The target was a phage tail assembly chaperone-like domain-containing protein from Gammaproteobacteria, possibly represented here by a single domain.

Target sequence: METQSFAYDENDLVTQSRWAEVRAIRDAKLSGADALMNLAMDSGLETVAIAEYRQALRNIPQTYNQPDDVVWPQKPLLPQASA

The site was a long, mostly helical surface. It ran from the target's E10 and L13, past A20, E21, A24 and I25, to a hydrophobic patch formed by L36, L39 and the loop residue L78. The target's K29 and K75 placed positive charge partway along it. Design began from a 94-residue minibinder that laid its second helix along this surface, with a small contribution from its first.

Starting design: QLKRLIRIASYFKSQIIYMLKLMEELEELKDEIIEEVEENGEESVEAQEELIELEEEEAILKTYVATLAVIMRQLMKMIVEKAKKKGKSKKKKQ

Here is the predicted structure of the unmutated complex.
Amino acid sequence: METQSFAYDENDLVTQSRWAEVRAIRDAKLSGADALMNLAMDSGLETVAIAEYRQALRNIPQTYNQPDDVVWPQKPLLPQASA
Amino acid sequence: QLKRLIRIASYFKSQIIYMLKLMEELEELKDEIIEEVEENGEESVEAQEELIELEEEEAILKTYVATLAVIMRQLMKMIVEKAKKKGKSKKKKQ
Repeated sequence: METQSFAYDENDLVTQSRWAEVRAIRDAKLSGADALMNLAMDSGLETVAIAEYRQALRNIPQTYNQPDDVVWPQKPLLPQASA
Repeated sequence: QLKRLIRIASYFKSQIIYMLKLMEELEELKDEIIEEVEENGEESVEAQEELIELEEEEAILKTYVATLAVIMRQLMKMIVEKAKKKGKSKKKKQ
């Protein structure tokens, strides 16, 4: 009884903290994506991949039921000048 | 039970300290890139992209530290509550 109750309290705390962590990480990635968008526009580079990345980030809360299942979209690299 | 909670809290404290050290290292890397750009007098797309990446990594580390601090505070509340309940049980047996 006490051991089970104690374990449940720990799991709830960790799960709650994991979702807060996911939201904060997403917000950091969205901020980075905004900076990358500005850099691409200022440099005359394509922005479609960056826009798709931003949308994938915005969809994370609707896409996953549990924080441990989150798969972060890959941040696009800007096209190289030689490409 | 109570000893396990205290051990877990100590582990989270160690993780916070480690992550703060990593943040210091990230700041040093950002400073190195900024100094190199100033020496060359030009900002390259590659240097700016690297700075964006390092700023994102730093923000993520700040998130981890903030999250661990919240867990730490909640664990301390549980430890105090468990200690109070144990004291009550001893009183009732007397």

Each variant was made from the best design so far, the incumbent, and compared with it. All structures and binding changes came from computational prediction and were not measured at the bench.

## Variant 1: E56R

E56R ranked far lower than the starting design. The binder's E56 had rested against the target's K29 and formed salt bridges with both K29 and K75. With arginine there, the model could not place the binder with confidence. Reversing the charge probably replaced two attractions with repulsion.

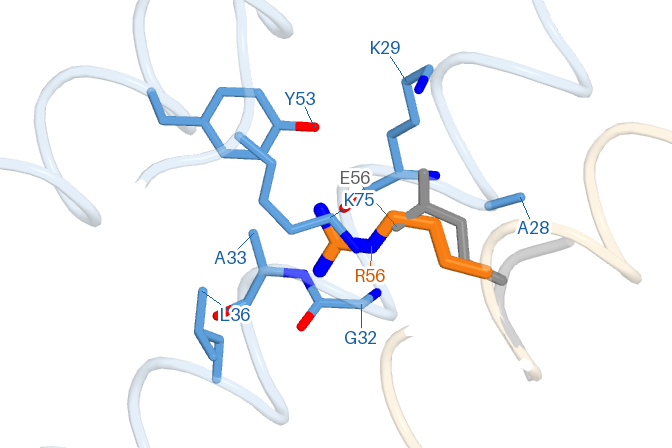
E56R overlaid on the earlier pose near the target's K29 and K75, with the old side chain gray, the new one orange and target residues blue. Dashes in these pictures mark polar contacts in a single prediction; the text counts only contacts that most of the models share.

## Variant 2: E49R

E49R left the ranking essentially unchanged and was not kept. The binder's E49 had touched the target's L78 and hydrogen-bonded to its backbone. Arginine lost the bond but preserved the contact, suggesting that neither the bond nor the negative charge was essential here.

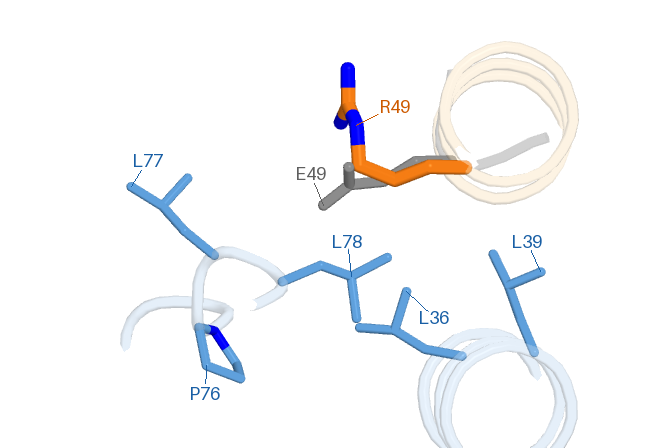
E49R beside the target's L36, L39 and L78.

## Variant 3: V45Y/E49L

V45Y/E49L was level with the incumbent by the score. The binder's V45 had met only the target's L39, whereas tyrosine also reached S43 and L45 and hydrogen-bonded to the backbone of P79. Leucine at binder position 49 gave up the bond to the target's L78 but lay against both L39 and L78. The pose shifted, and the extra contacts brought no net advantage, so the starting design remained the incumbent.

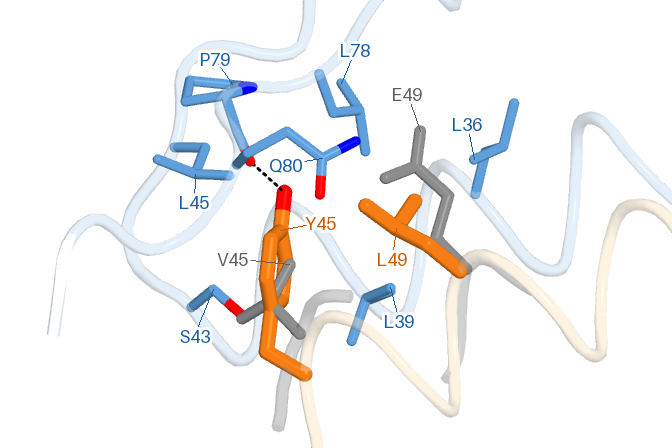
V45Y/E49L among the target's L39, S43, L45, L78 and P79.

## Variant 4: V45L/E49A/I52K

V45L/E49A/I52K was predicted to diminish binding greatly, and it yielded no reliable pose. The binder's V45 and E49 had contacted the target's L39 and L78, respectively, while I52 had nestled among G32, A35, L36 and L39. Forcing a charged lysine into that nonpolar setting was a plausible cause, although its effect could not be separated from those of the other two changes.

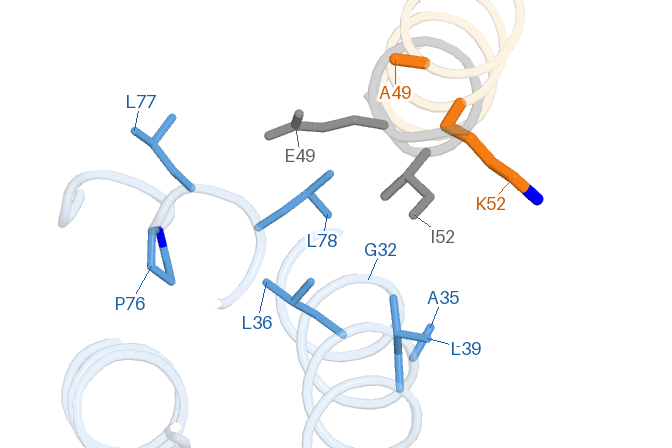
I52K and E49A near the target's G32, A35, L36, L39 and L78.

## Variant 5: Y64M/L75E

Y64M/L75E ranked lower, and its placement on the target was uncertain. The binder's Y64 had covered the target's E21 and I25, and its L75 had touched the target's L13. The pair of changes removed an aromatic ring from one contact and brought a carboxylate to a hydrophobic residue at the other. Either could have been costly.

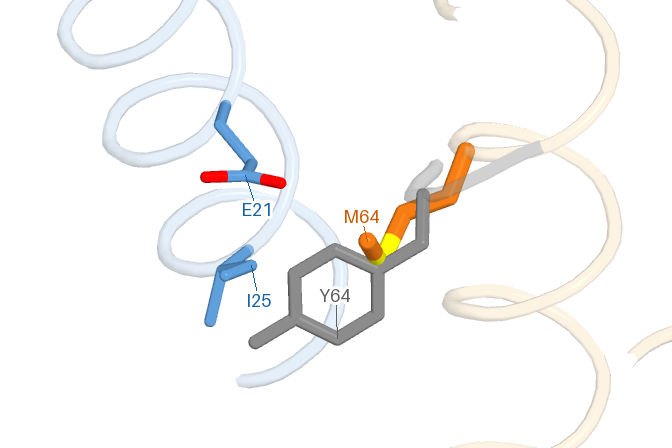
Y64M overlaid on the earlier pose beside the target's E21 and I25.

## Variant 6: Q74N/L75Y/M78E

Q74N/L75Y/M78E was inferior by the score. In the incumbent, the binder's L75 leaned on the target's L13, Q74 grazed that same residue, and M78 brushed D9 and E10. None of the replacements held a consistent contact. The tyrosine may have been too bulky, or the new glutamate may have been repelled by the two acidic target residues.

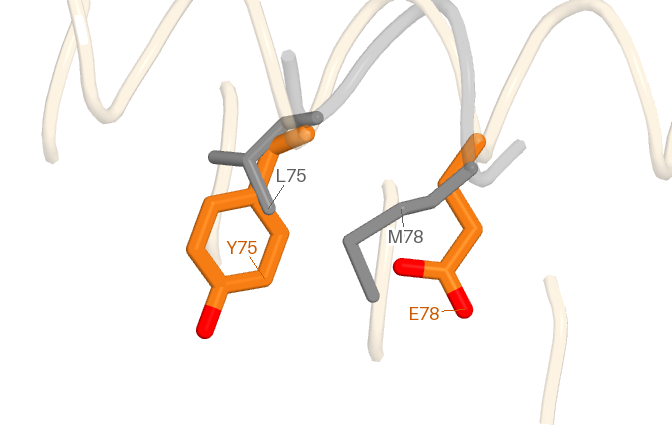
L75Y and M78E, with the old binder overlaid on the new pose and no target residue near enough to be drawn.

## Variant 7: I60A/Y64F/A69I

I60A/Y64F/A69I ranked higher and became the incumbent. Alanine at binder position 60 retained the contact that isoleucine had made with the target's I25. The ring at binder position 64, now without its hydroxyl, lay on the target's A20 and E21 instead of E21 and I25. Binder position 69 had no lasting target contact before or after. Less bulk may have let the helix settle more comfortably, but no single change could be credited.

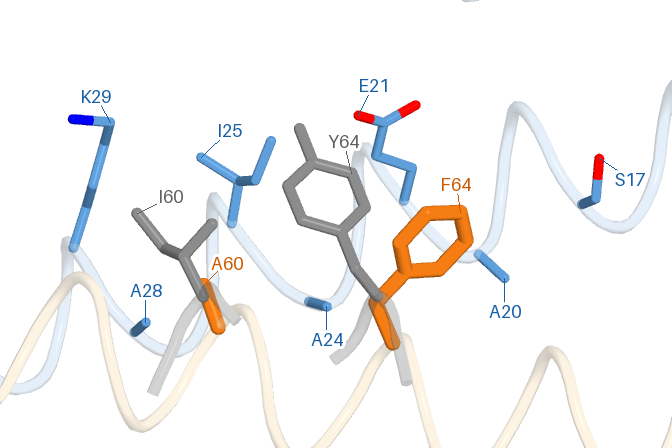
Y64F and I60A facing the target's A20, E21, A24 and I25.

## Variant 8: F64D/T67L/L75F

A large drop in predicted binding followed F64D/T67L/L75F, and no dependable pose emerged. The binder's F64 had lain on the target's A20 and E21, T67 on A20, and L75 on L13. Aspartate removed the ring and put negative charge near the target's E21, a likely source of repulsion. The larger side chains at binder positions 67 and 75 may also have crowded the interface.

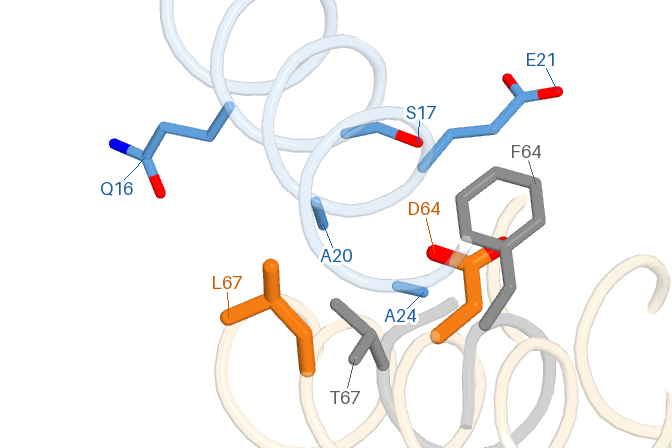
F64D and T67L near the target's S17, A20 and E21.

## Variant 9: Q48K

Q48K made no appreciable difference to the ranking and was set aside. Both glutamine and lysine at this binder position rested on the target's L39. Each has methylene groups that can touch a leucine while the polar tip points toward solvent, which may explain why the added charge was tolerated.

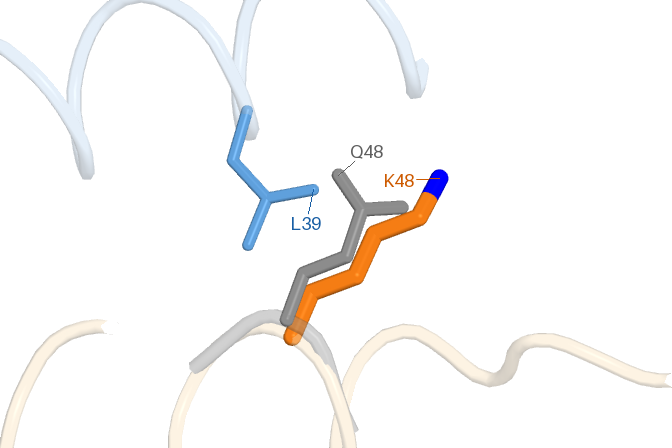
Q48K next to the target's L39.

## Variant 10: I8V

With I8V, predicted binding stayed about the same, as the incumbent's position was neither improved on nor clearly weakened. The binder's I8, in the first helix, had contacted the target's E10 and V14, whereas the shorter valine only skimmed E10. A contact between the binder's M78 and the target's Y8 also disappeared. These peripheral contacts appeared to contribute little, and I8 was retained.

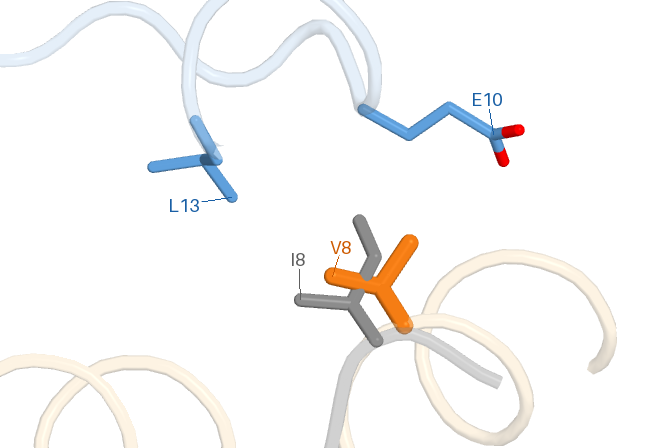
I8V near the target's E10 and L13, with the old binder overlaid on the new pose.

## Variant 11: E56D/A60N/L75I

E56D/A60N/L75I was far inferior by the score, and the model found no convincing arrangement for the complex. The binder's E56 had lain against the target's A28 and K29 while bridging K29 and K75. Aspartate kept the charge but, being one methylene shorter, may have failed to reach both lysines. Asparagine also put a polar amide where the binder's A60 had met the target's I25, and isoleucine altered the side chain that had faced the target's L13. The responsibility could not be apportioned among the three.

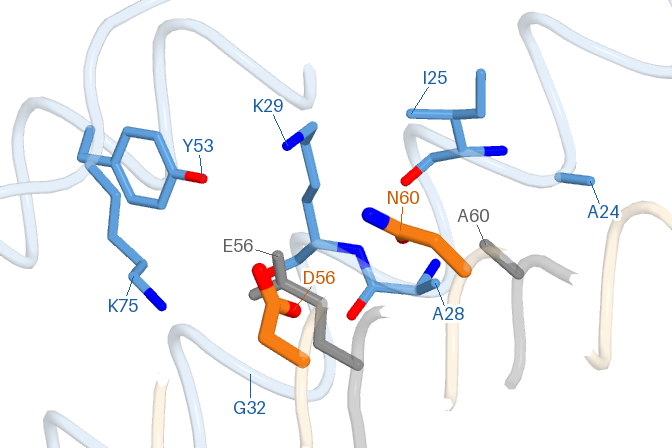
E56D and A60N near the target's I25, A28, K29 and K75.

## Variant 12: A59M/F64H

A59M/F64H ranked alongside the incumbent and was not carried forward. The binder's A59 had scarcely reached the target's A28, while methionine made proper contact with A28 and S31. Histidine at binder position 64 kept the contact with the target's E21 but lost that with A20. A gain may have offset a loss, or neither change may have mattered much.

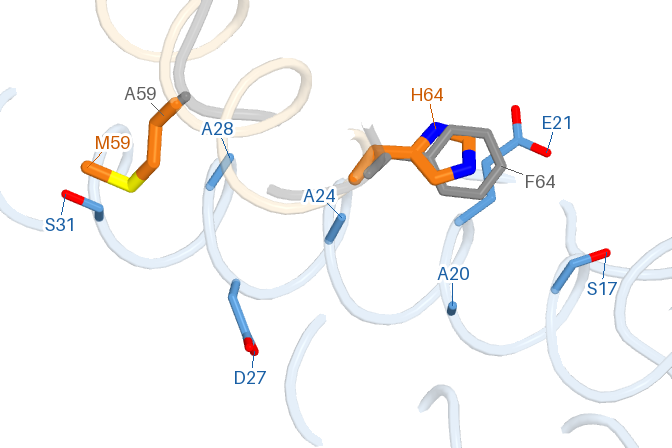
F64H and A59M near the target's A20, E21, A28 and S31.

## Variant 13: V45I/E49M

V45I/E49M was predicted to boost binding, and both changes were adopted. At binder position 45, isoleucine contacted the target's L78 and Q80, where valine had touched L39. Methionine at binder position 49 exchanged the backbone hydrogen bond to the target's L78 for packing against L36, L77 and L78. The pair plausibly fitted this leucine-rich patch better. Hydrophobicity alone was an insufficient explanation, however, since V45Y/E49L had brought no gain.

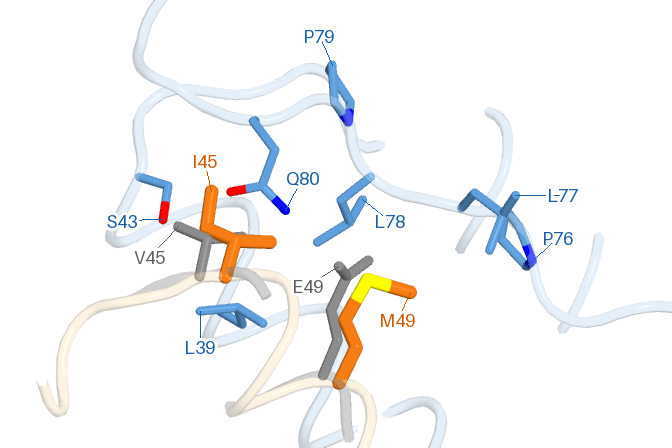
E49M and V45I beside the target's L39, L77, L78 and Q80.

## Variant 14: L5A/A60P

L5A/A60P fell far below the incumbent in the ranking. Alanine at binder position 5 lost the leucine's contact with the target's E10. The binder's R4 also lost its packing and salt bridge with E10, and M49 parted from the target's L77.

Other contacts appeared: proline touched the target's A24 and A28 as well as I25, and the binder's F12, F64 and M78 picked up the target's V14, S17 and E10, respectively. Proline lacks the amide hydrogen needed for regular helical bonding, so a distorted second helix, a loosened first helix or both may have outweighed these additions.

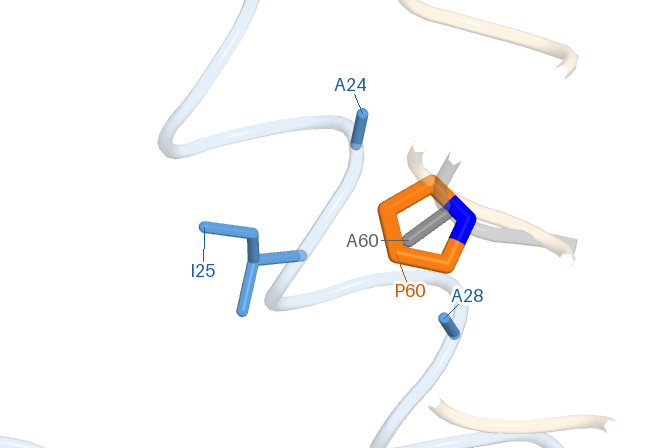
A60P facing the target's A24, I25 and A28.

## Variant 15: L75T

L75T was superior by the score and became the incumbent. Threonine at this binder position touched the target's L13, just as leucine had, so the contacts did not explain the gain. A smaller side chain may have fitted more easily. Glutamate, tyrosine, phenylalanine and isoleucine had all appeared here in lower-ranked variants, but always alongside other changes.

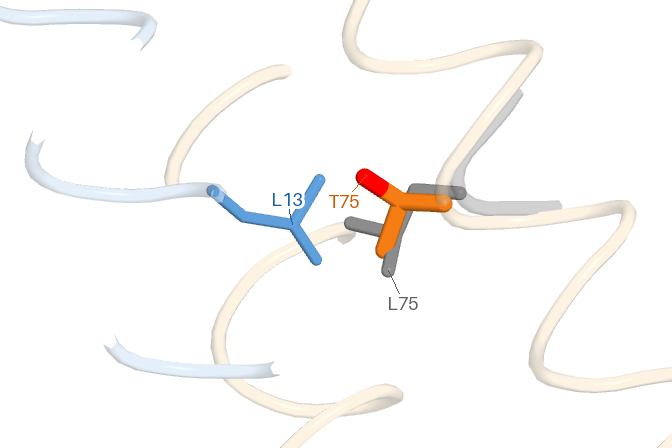
L75T against the target's L13.

## Variant 16: M49Q

M49Q had little effect on predicted binding, and methionine was retained. Glutamine kept the contacts with the target's L36 and L78, lost L77, and restored a hydrogen bond to the L78 backbone. Meanwhile, the binder's E56 traded contact with the target's G32 for A28. The hydrogen bond may have compensated for the reduced nonpolar packing.

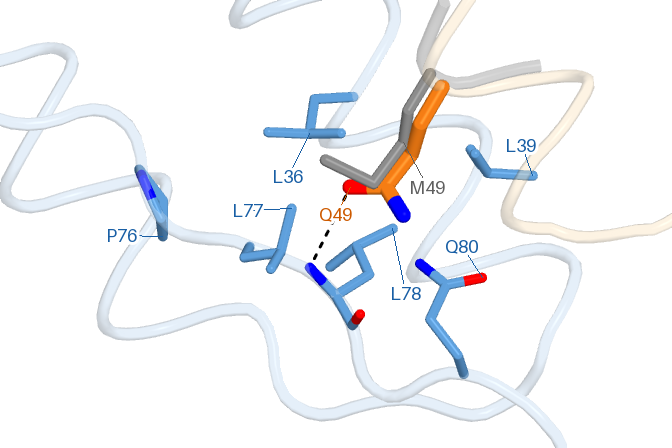
M49Q among the target's L36, L77 and L78.

## The resulting design

The best design overall was variant 15, which carried V45I/E49M/I60A/Y64F/A69I/L75T. It ranked far higher than the starting design, and its interface was predicted with confidence.

Final design: QLKRLIRIASYFKSQIIYMLKLMEELEELKDEIIEEVEENGEESIEAQMELIELEEEEAALKTFVATLIVIMRQTMKMIVEKAKKKGKSKKKKQ

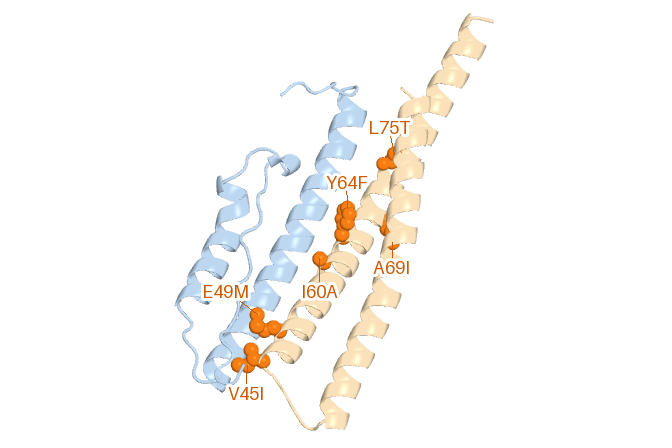
The final complex, with the target pale blue, the binder pale orange and side chains that differ from the start shown as orange spheres.

## What the predictions favored

The predictions favored a long helix with acidic residues opposite the target's K29 and K75. The binder's E56 bridged both lysines, and its charge reversal was the one single change that caused a large loss. The binder's E53, never varied, added a salt bridge to K75.

At the target's leucine-rich patch, the preferred arrangement was a nonpolar I52 with I45 and a long side chain, methionine or glutamine, at binder position 49. Binder position 48 accepted glutamine or lysine. Farther along, the predictions favored a small A60 against the target's I25, a ring such as F64 over A20 and E21, and a compact T75 on L13. The binder's R4 and L5 held the target's E10, although their individual value was not established.

The clearest thing to avoid was positive charge at binder position 56. Evidence from combined changes also argued, less firmly, against lysine at 52, aspartate at 56 or 64, asparagine or proline at 60, and bulky or acidic side chains at 75. Additional contacts did not by themselves improve predicted binding.